Target, an Rrf2 family transcriptional regulator from Acidobacteriota: MQLTRAADYAVRVMLHLASVPVGGRVTLTEFANFGDAPEAFLSKVLQALTRAGLTLSHRGVSGGYTLAKPAESITLLDVVEALEGPLQLNVCIGPEGFCGRSDWCSVHLVWQEAQDALTAVLRAHTIAALAARTPATGPICGVPKWS

Starting binder: MEEEIRRLLEEVFAMDADDEDELERLIMATFRLMFRVWDMLDAAEHGEYPDYMSQEEYMAVARAHLRELDRIARILERFARRVRRRKARQ

Backbone model:
């Protein structure tokens, strides 16, 4: 499993929003200025975050994006699943698993345990805590390279 | 990718336009396909494209997919706004 580029940018967007004063708004152009991703791509990432209830979109000249709820109540899992949907380590874990043996297959139980451990780790870290460890004056940390 | 977009369109035509949860699912499915096409564009710029196409041809096809997906997303968003307005009038 590998996080998509969209999920990685979503994490960076959320970290930046958590670093501004409460109620502070960040425009799409400001996000684009800190990364090398196309504005159209970032626009869709932000729209996905808004639809998941993690950001609010504000219209008008003084518009932009804000967090929809406190950064300390937003987990890394919330952000990743907003872009990826529910995480699945293997096809047999999902609601449409291709193996009808999920209740009695010994390997399935191991995949489920691994899945639970992964989500537990991602759930244990809030956007607030992660933002506090990010330098305030640097570029948006960890933005994947874009061509 | 063409097959995935075709299947998406079939779901859109068959959907219950008053089902807010289904509209939301389809909007997000559309966005996820767009994210994959953007990844394809980036890979193509780094030399990862089919042998039977030029880089330029492959990227043009990918950009056409993005335009088509964007249209689908806009249609779905109009339906979602209509459903919300109806519920707000209850």

All structures and binding outcomes here are computed, not measured.

## Candidate 1

The predicted affinity conferred by E3R/E4R/F31L/M34E exceeds that of the starting design. On binder helix 2, Glu34 keeps methionine's packing against target Lys44 and adds a salt bridge, a plausible source of the gain. The smaller Leu31 still meets target Lys44, Gln47 and Ala48 but no longer reaches Arg51. Positions 3 and 4, on helix 1, stay off the interface. All four substitutions carry forward as the baseline.

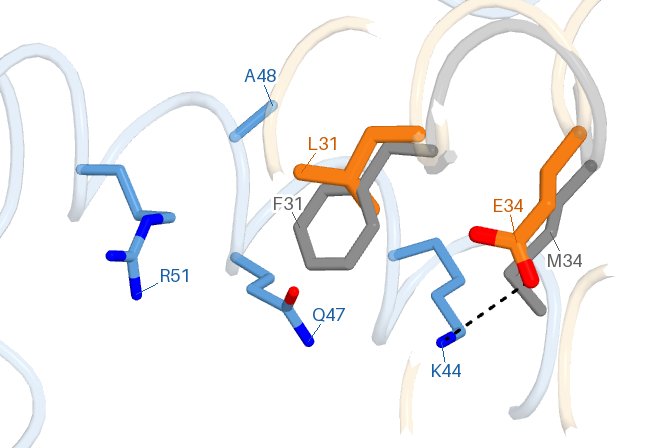
F31L and M34E near target Lys44, Gln47, Ala48 and Arg51, with old side chains gray, new ones orange and target residues blue. Here and below, any dashes link polar atoms that lie close in one sampled model; a bond that most other predictions lack is treated as absent in the text.

## Candidate 2

For R25A/K87R/R89A, modelled binding is about level with the baseline. None of these binder positions touches the target steadily before or after, which probably explains the indifference. The baseline stays.

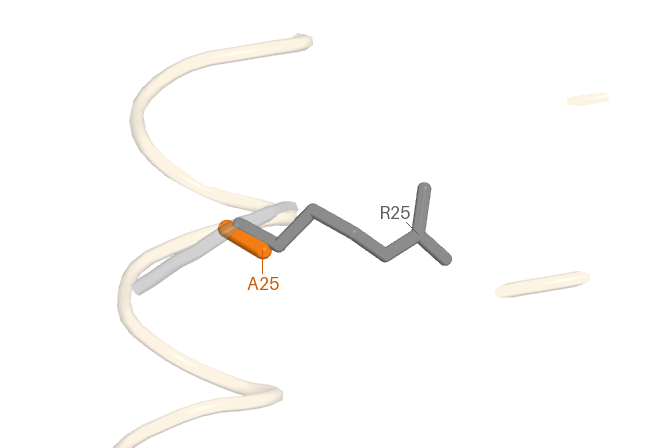
R25A, with no target residue close enough to draw.

## Candidate 3

With M28W/R32Y/F35Q/H46Q, predicted binding deteriorates sharply. No reliable complex emerges, so only the old contacts offer clues. Binder Phe35 lies against target Ala6, Lys44, Val45, Ala48 and Leu83, a largely nonpolar patch that polar glutamine may suit poorly. The baseline's Met28 and Arg32 also contact the target, while His46 only grazes it.

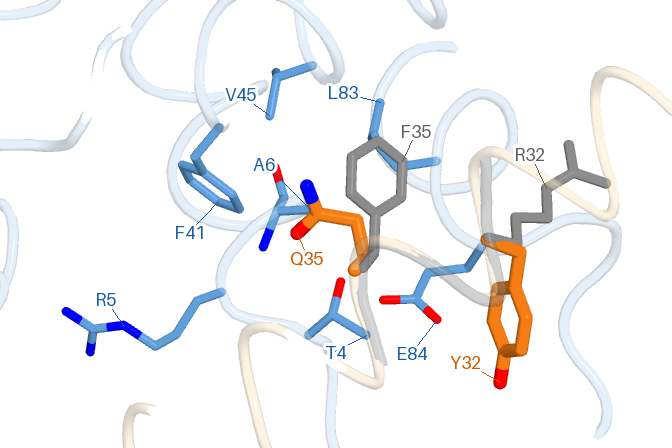
F35Q and R32Y overlaid on the baseline pose, near target Ala6, Val45, Leu83 and Glu84.

## Candidate 4

The affinity expected of F35W/W38M/E45L falls far below the baseline's, and the binder's placement is uncertain. Tryptophan may be too large for the binder's Phe35 site, while Met38 gives up the broad ring that lay against target Pro38, Phe41 and Trp146. Leucine also cannot reproduce binder Glu45's hydrogen bond to target Ser147.

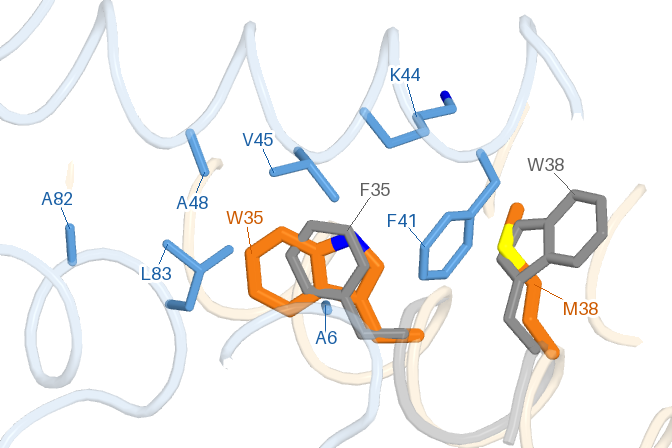
F35W and W38M near target Ala6, Phe41, Val45 and Leu83.

## Candidate 5

For M28Q/E34K/F35Y/D70K, computed binding is much weaker than the baseline's, with no dependable docking geometry. Lysines at binder positions 34 and 70 replace acids near target Lys44, probably turning attraction into repulsion. Tyr35 would also bring a hydroxyl to the nonpolar patch.

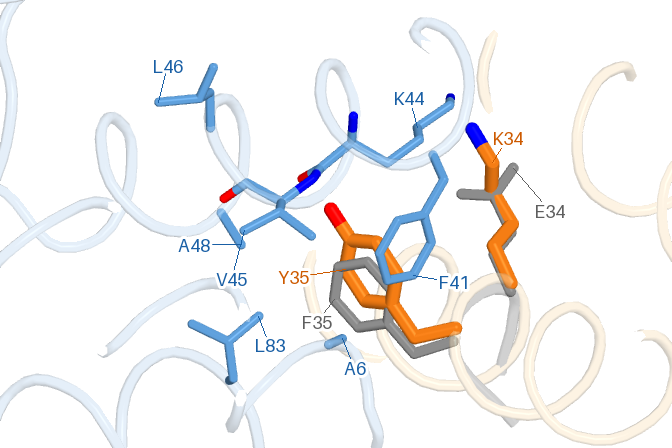
F35Y and E34K overlaid on the baseline pose, near target Phe41, Lys44, Val45 and Leu83.

## Candidate 6

With L31I/Y58F/R89A, predicted binding worsens. Binder Ile31 keeps target Gln47 but loses Lys44 and Ala48. The other two positions make no lasting contact, so the likeliest cause is shape: isoleucine branches nearer the backbone than leucine and may fill this spot less well.

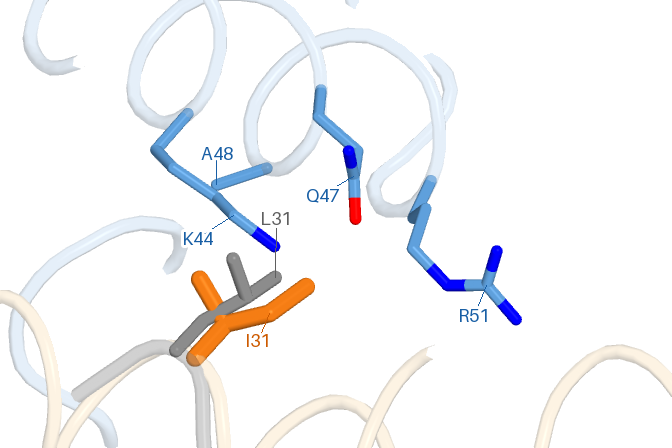
L31I near target Lys44, Gln47, Ala48 and Arg51.

## Candidate 7

The modelled affinity of E24Q/R36E/D39E/D42E trails the baseline's by a wide margin. Binder Gln24 trades the salt bridge to target Arg51 for a backbone hydrogen bond, and Glu36 loses arginine's contacts with target Thr4 and Glu84. Binder Glu39 and Glu42 both pair with target Arg5, but this apparently cannot compensate.

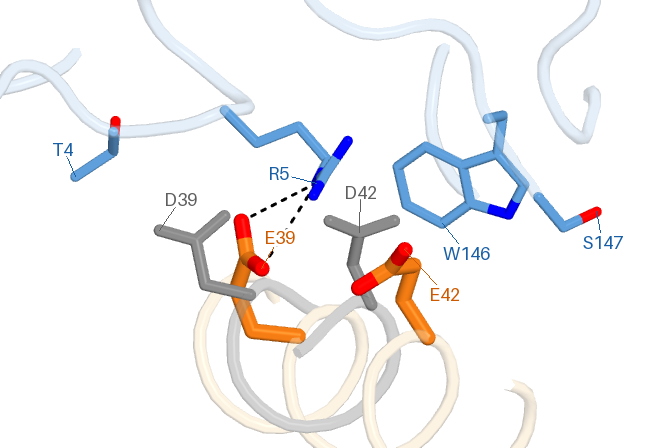
D42E and D39E near target Thr4, Arg5, Trp146 and Ser147.

## Candidate 8

For M40Q/D42E/A73L, predicted binding is stronger than the baseline's. On binder helix 3, Leu73 packs against target Lys44, which alanine scarcely reached. The longer Glu42 loses the salt bridge to target Arg5 but rests against both Arg5 and Trp146. Binder Gln40, like the methionine before it, has no steady partner. Added packing may explain the gain, though no substitution is tested alone. All three enter the baseline.

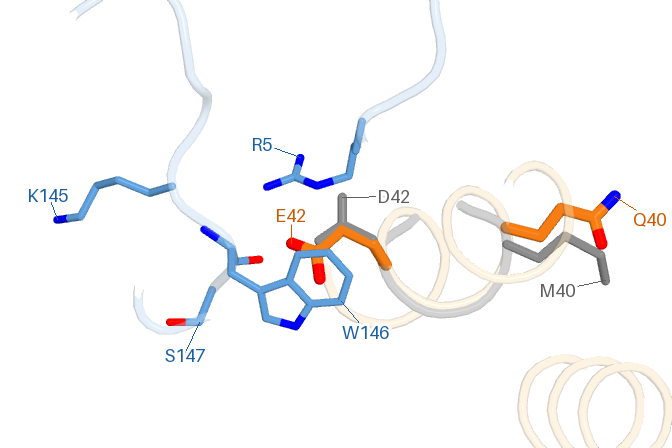
D42E and M40Q, with target Arg5, Lys145, Trp146 and Ser147.

## Candidate 9

With E34R/R36I/E42K/D70T, expected binding drops steeply and no trustworthy pose is found. The substitutions remove the binder's salt bridges from Glu34 and Asp70 to target Lys44, and from Arg36 to target Glu84. They also put positive charges beside target Lys44 and Arg5, where repulsion is likely.

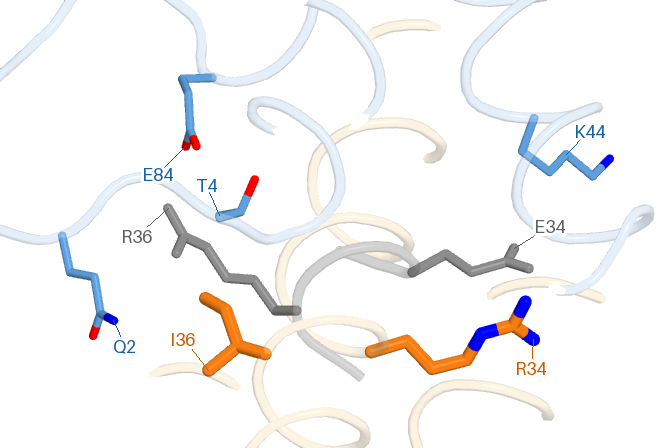
R36I and E34R near target Gln2, Thr4, Lys44 and Glu84.

## Candidate 10

The computed affinity of I27V/R32N/E77R is far below the baseline's. Binder Arg32 hydrogen-bonds to the backbone of target Glu81 and Ala82 and lies along Leu83, Glu84 and Gly85, whereas the shorter asparagine merely brushes Leu83. Binder Arg77 loses glutamate's hydrogen bond to target Gln47, while Val27 still meets target Arg51.

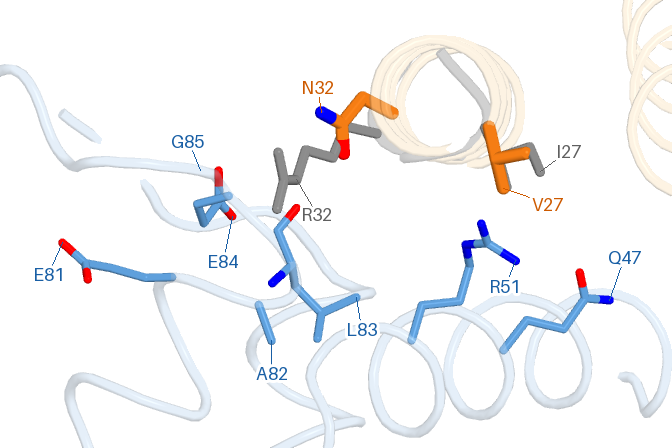
R32N and I27V near target Arg51 and Glu81 through Gly85.

## Candidate 11

For E24L/M28Y/L31M/R32F, predicted binding is much weaker than the baseline's. Binder Phe32 preserves the packing on target Leu83 through Gly85, but its ring cannot donate arginine's hydrogen bonds. Leu24 loses target Arg51, Tyr28 loses Ala48, and Met31 retains only Ala48. Nonpolar bulk seems a poor replacement for these polar contacts.

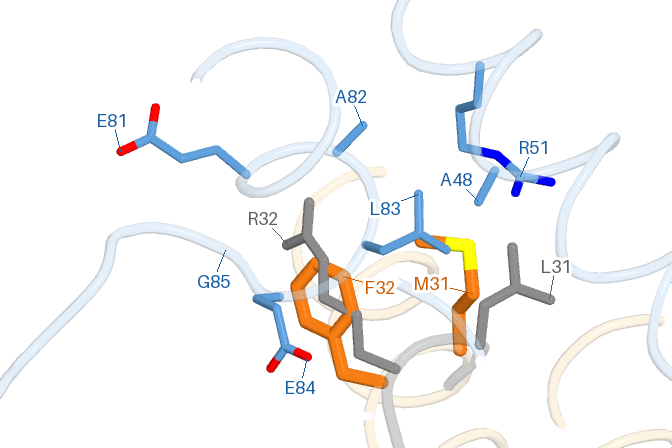
R32F and L31M near target Ala48, Arg51 and Glu81 through Gly85.

## Candidate 12

With M28I/R32Y/D70W, modelled binding declines greatly, leaving the complex too uncertain to read. Aromatic rings replace binder Arg32 and Asp70, presumably disrupting the bonds to the target backbone and the salt bridge to target Lys44.

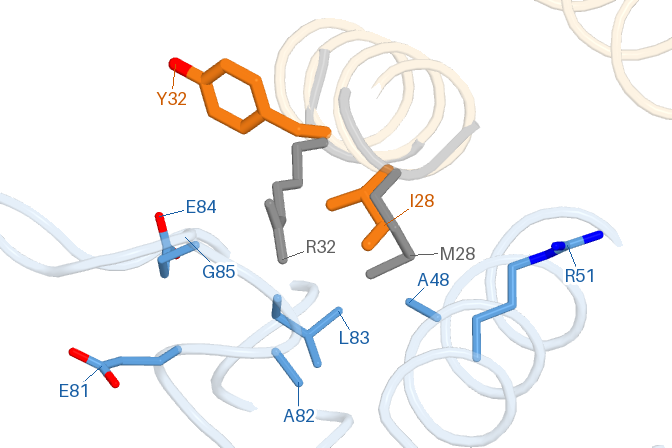
R32Y and M28I overlaid on the baseline pose, near target Ala48, Arg51 and Glu81 through Gly85.

## Candidate 13

The predicted affinity of I27F/L31V/D70Q/L73F falls well short of the baseline's. The binder's hold on target Lys44 loosens: Val31 no longer reaches it, neutral Gln70 loses the salt bridge, and Phe73 only skims it. Binder Phe27 keeps target Arg51, but neighbouring Met28 loses its contacts, perhaps displaced by the larger ring.

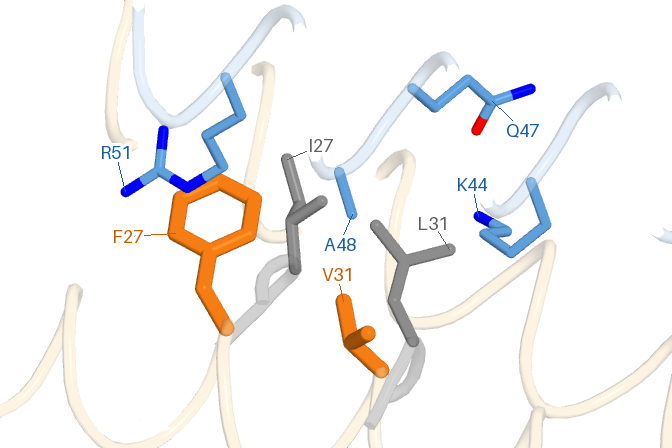
L31V and I27F near target Lys44, Gln47, Ala48 and Arg51.

## Candidate 14

For E24P/R32G/R36L, expected binding is far weaker than the baseline's. Binder Gly32 and Leu36 make no steady target contact, and Pro24 gives up the salt bridge to target Arg51. Proline and glycine may also destabilize helix 2, which carries most of the interface.

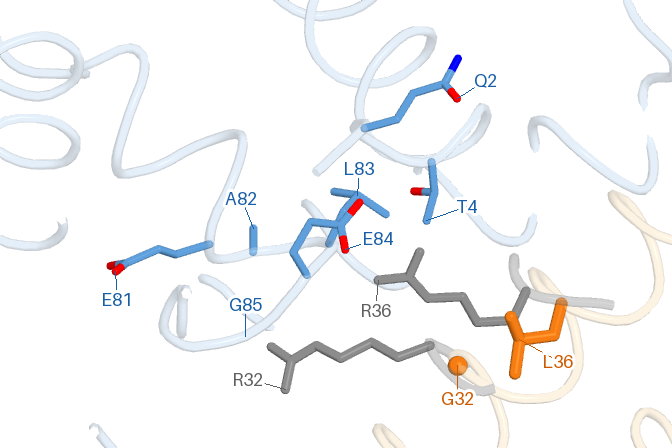
R32G and R36L near target Gln2, Thr4 and Glu81 through Gly85.

## Candidate 15

With E24D/L31I/D39Y/E77Q, computed binding deteriorates sharply. Binder Asp24 keeps the charge but hardly reaches target Arg51, suggesting that length matters too. Ile31 again makes poorer contact than leucine, while Gln77 keeps the hydrogen bond to target Gln47. Binder Tyr39 gains target Phe41 and shifts its hydrogen bond from the Arg5 backbone to that of Ala6, but the unchanged binder Arg32 loses its own hydrogen bonds.

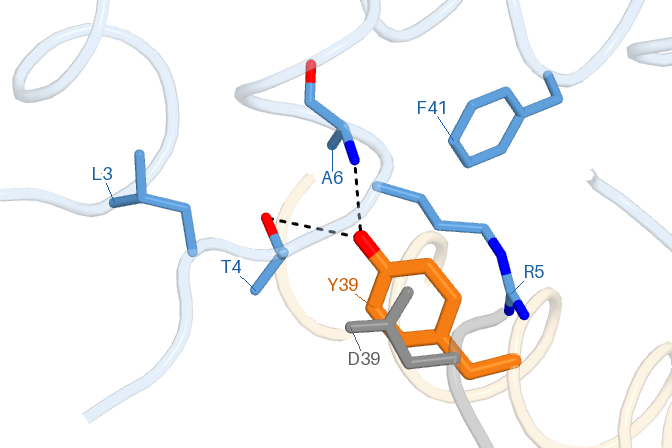
D39Y near target Leu3, Thr4, Arg5, Ala6 and Phe41.

## Candidate 16

The predicted affinity of I27T/R36F/E77D trails the baseline's. Binder Thr27 still meets target Arg51, but Phe36 loses target Thr4 and Glu84, and Asp77 seems too short to reach target Gln47. Binder Arg32 also loses its bonds to the target backbone, so the cost may extend beyond the substituted positions.

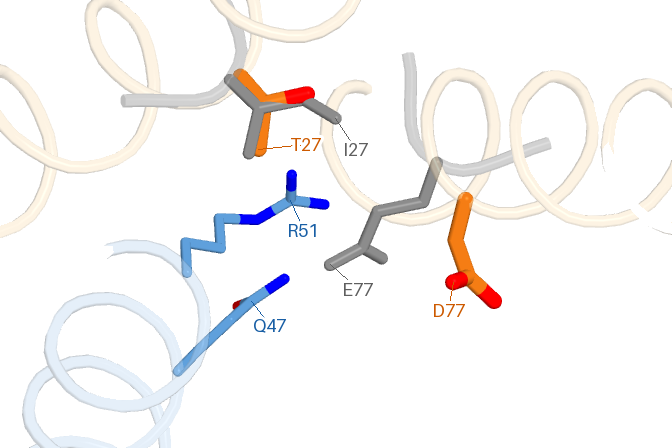
I27T and E77D near target Gln47 and Arg51.

## Candidate 17

For E24R/E34L/R36I, modelled binding is much weaker than the baseline's, and no credible arrangement emerges. The binder gives up the charges that paired with target Arg51, Lys44 and Glu84, and its new Arg24 would probably repel Arg51.

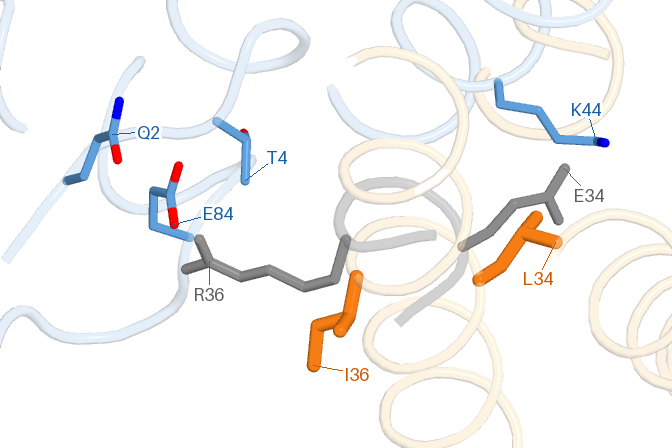
R36I and E34L overlaid on the baseline pose, near target Gln2, Thr4, Lys44 and Glu84.

## Overall design

Candidate 8 is the best design, carrying E3R/E4R/F31L/M34E/M40Q/D42E/A73L. Its interface is modelled with confidence, and its predicted binding is far better than the starting design's.

Final binder: MERRIRRLLEEVFAMDADDEDELERLIMATLRLEFRVWDQLEAAEHGEYPDYMSQEEYMAVARAHLRELDRILRILERFARRVRRRKARQ

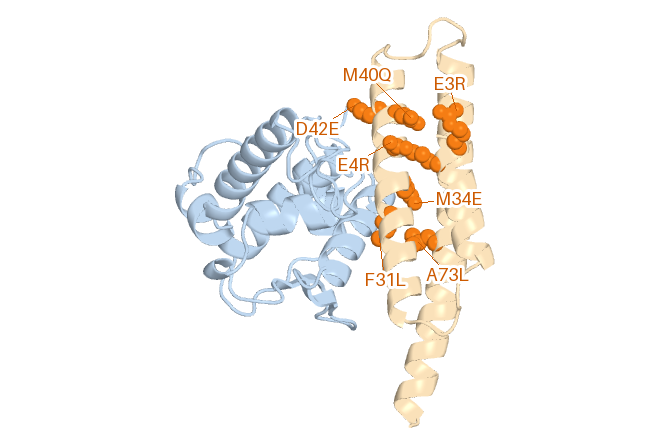
The final complex, with the target pale blue, the binder pale orange and side chains that differ from the start as orange spheres.

## What this target wants

The predictions favor a nonpolar core on binder helix 2. Phe35 covers the target patch around Ala6, Val45 and Leu83, Trp38 meets target Pro38, Phe41 and Trp146, and Leu31 and Met28 flank target Ala48.

Around this core, they favor complementary charges with enough reach. Target Lys44 takes binder Glu34 and Asp70, with Leu73 packed alongside. Target Arg51 takes Glu24 and Ile27, Arg5 takes Asp39 and Glu42, and Gln47 takes a long hydrogen-bonding side chain such as Glu77. Binder Arg32 bonds to the backbone of target Glu81 and Ala82, and binder Arg36 pairs with target Glu84.

The predictions disfavor adding positive charge near target Lys44, Arg5 or Arg51, replacing binder Arg32, Phe35 or Arg36, shortening Glu24, and putting isoleucine or valine at position 31. Because every candidate combines substitutions, these preferences for individual positions remain inferences.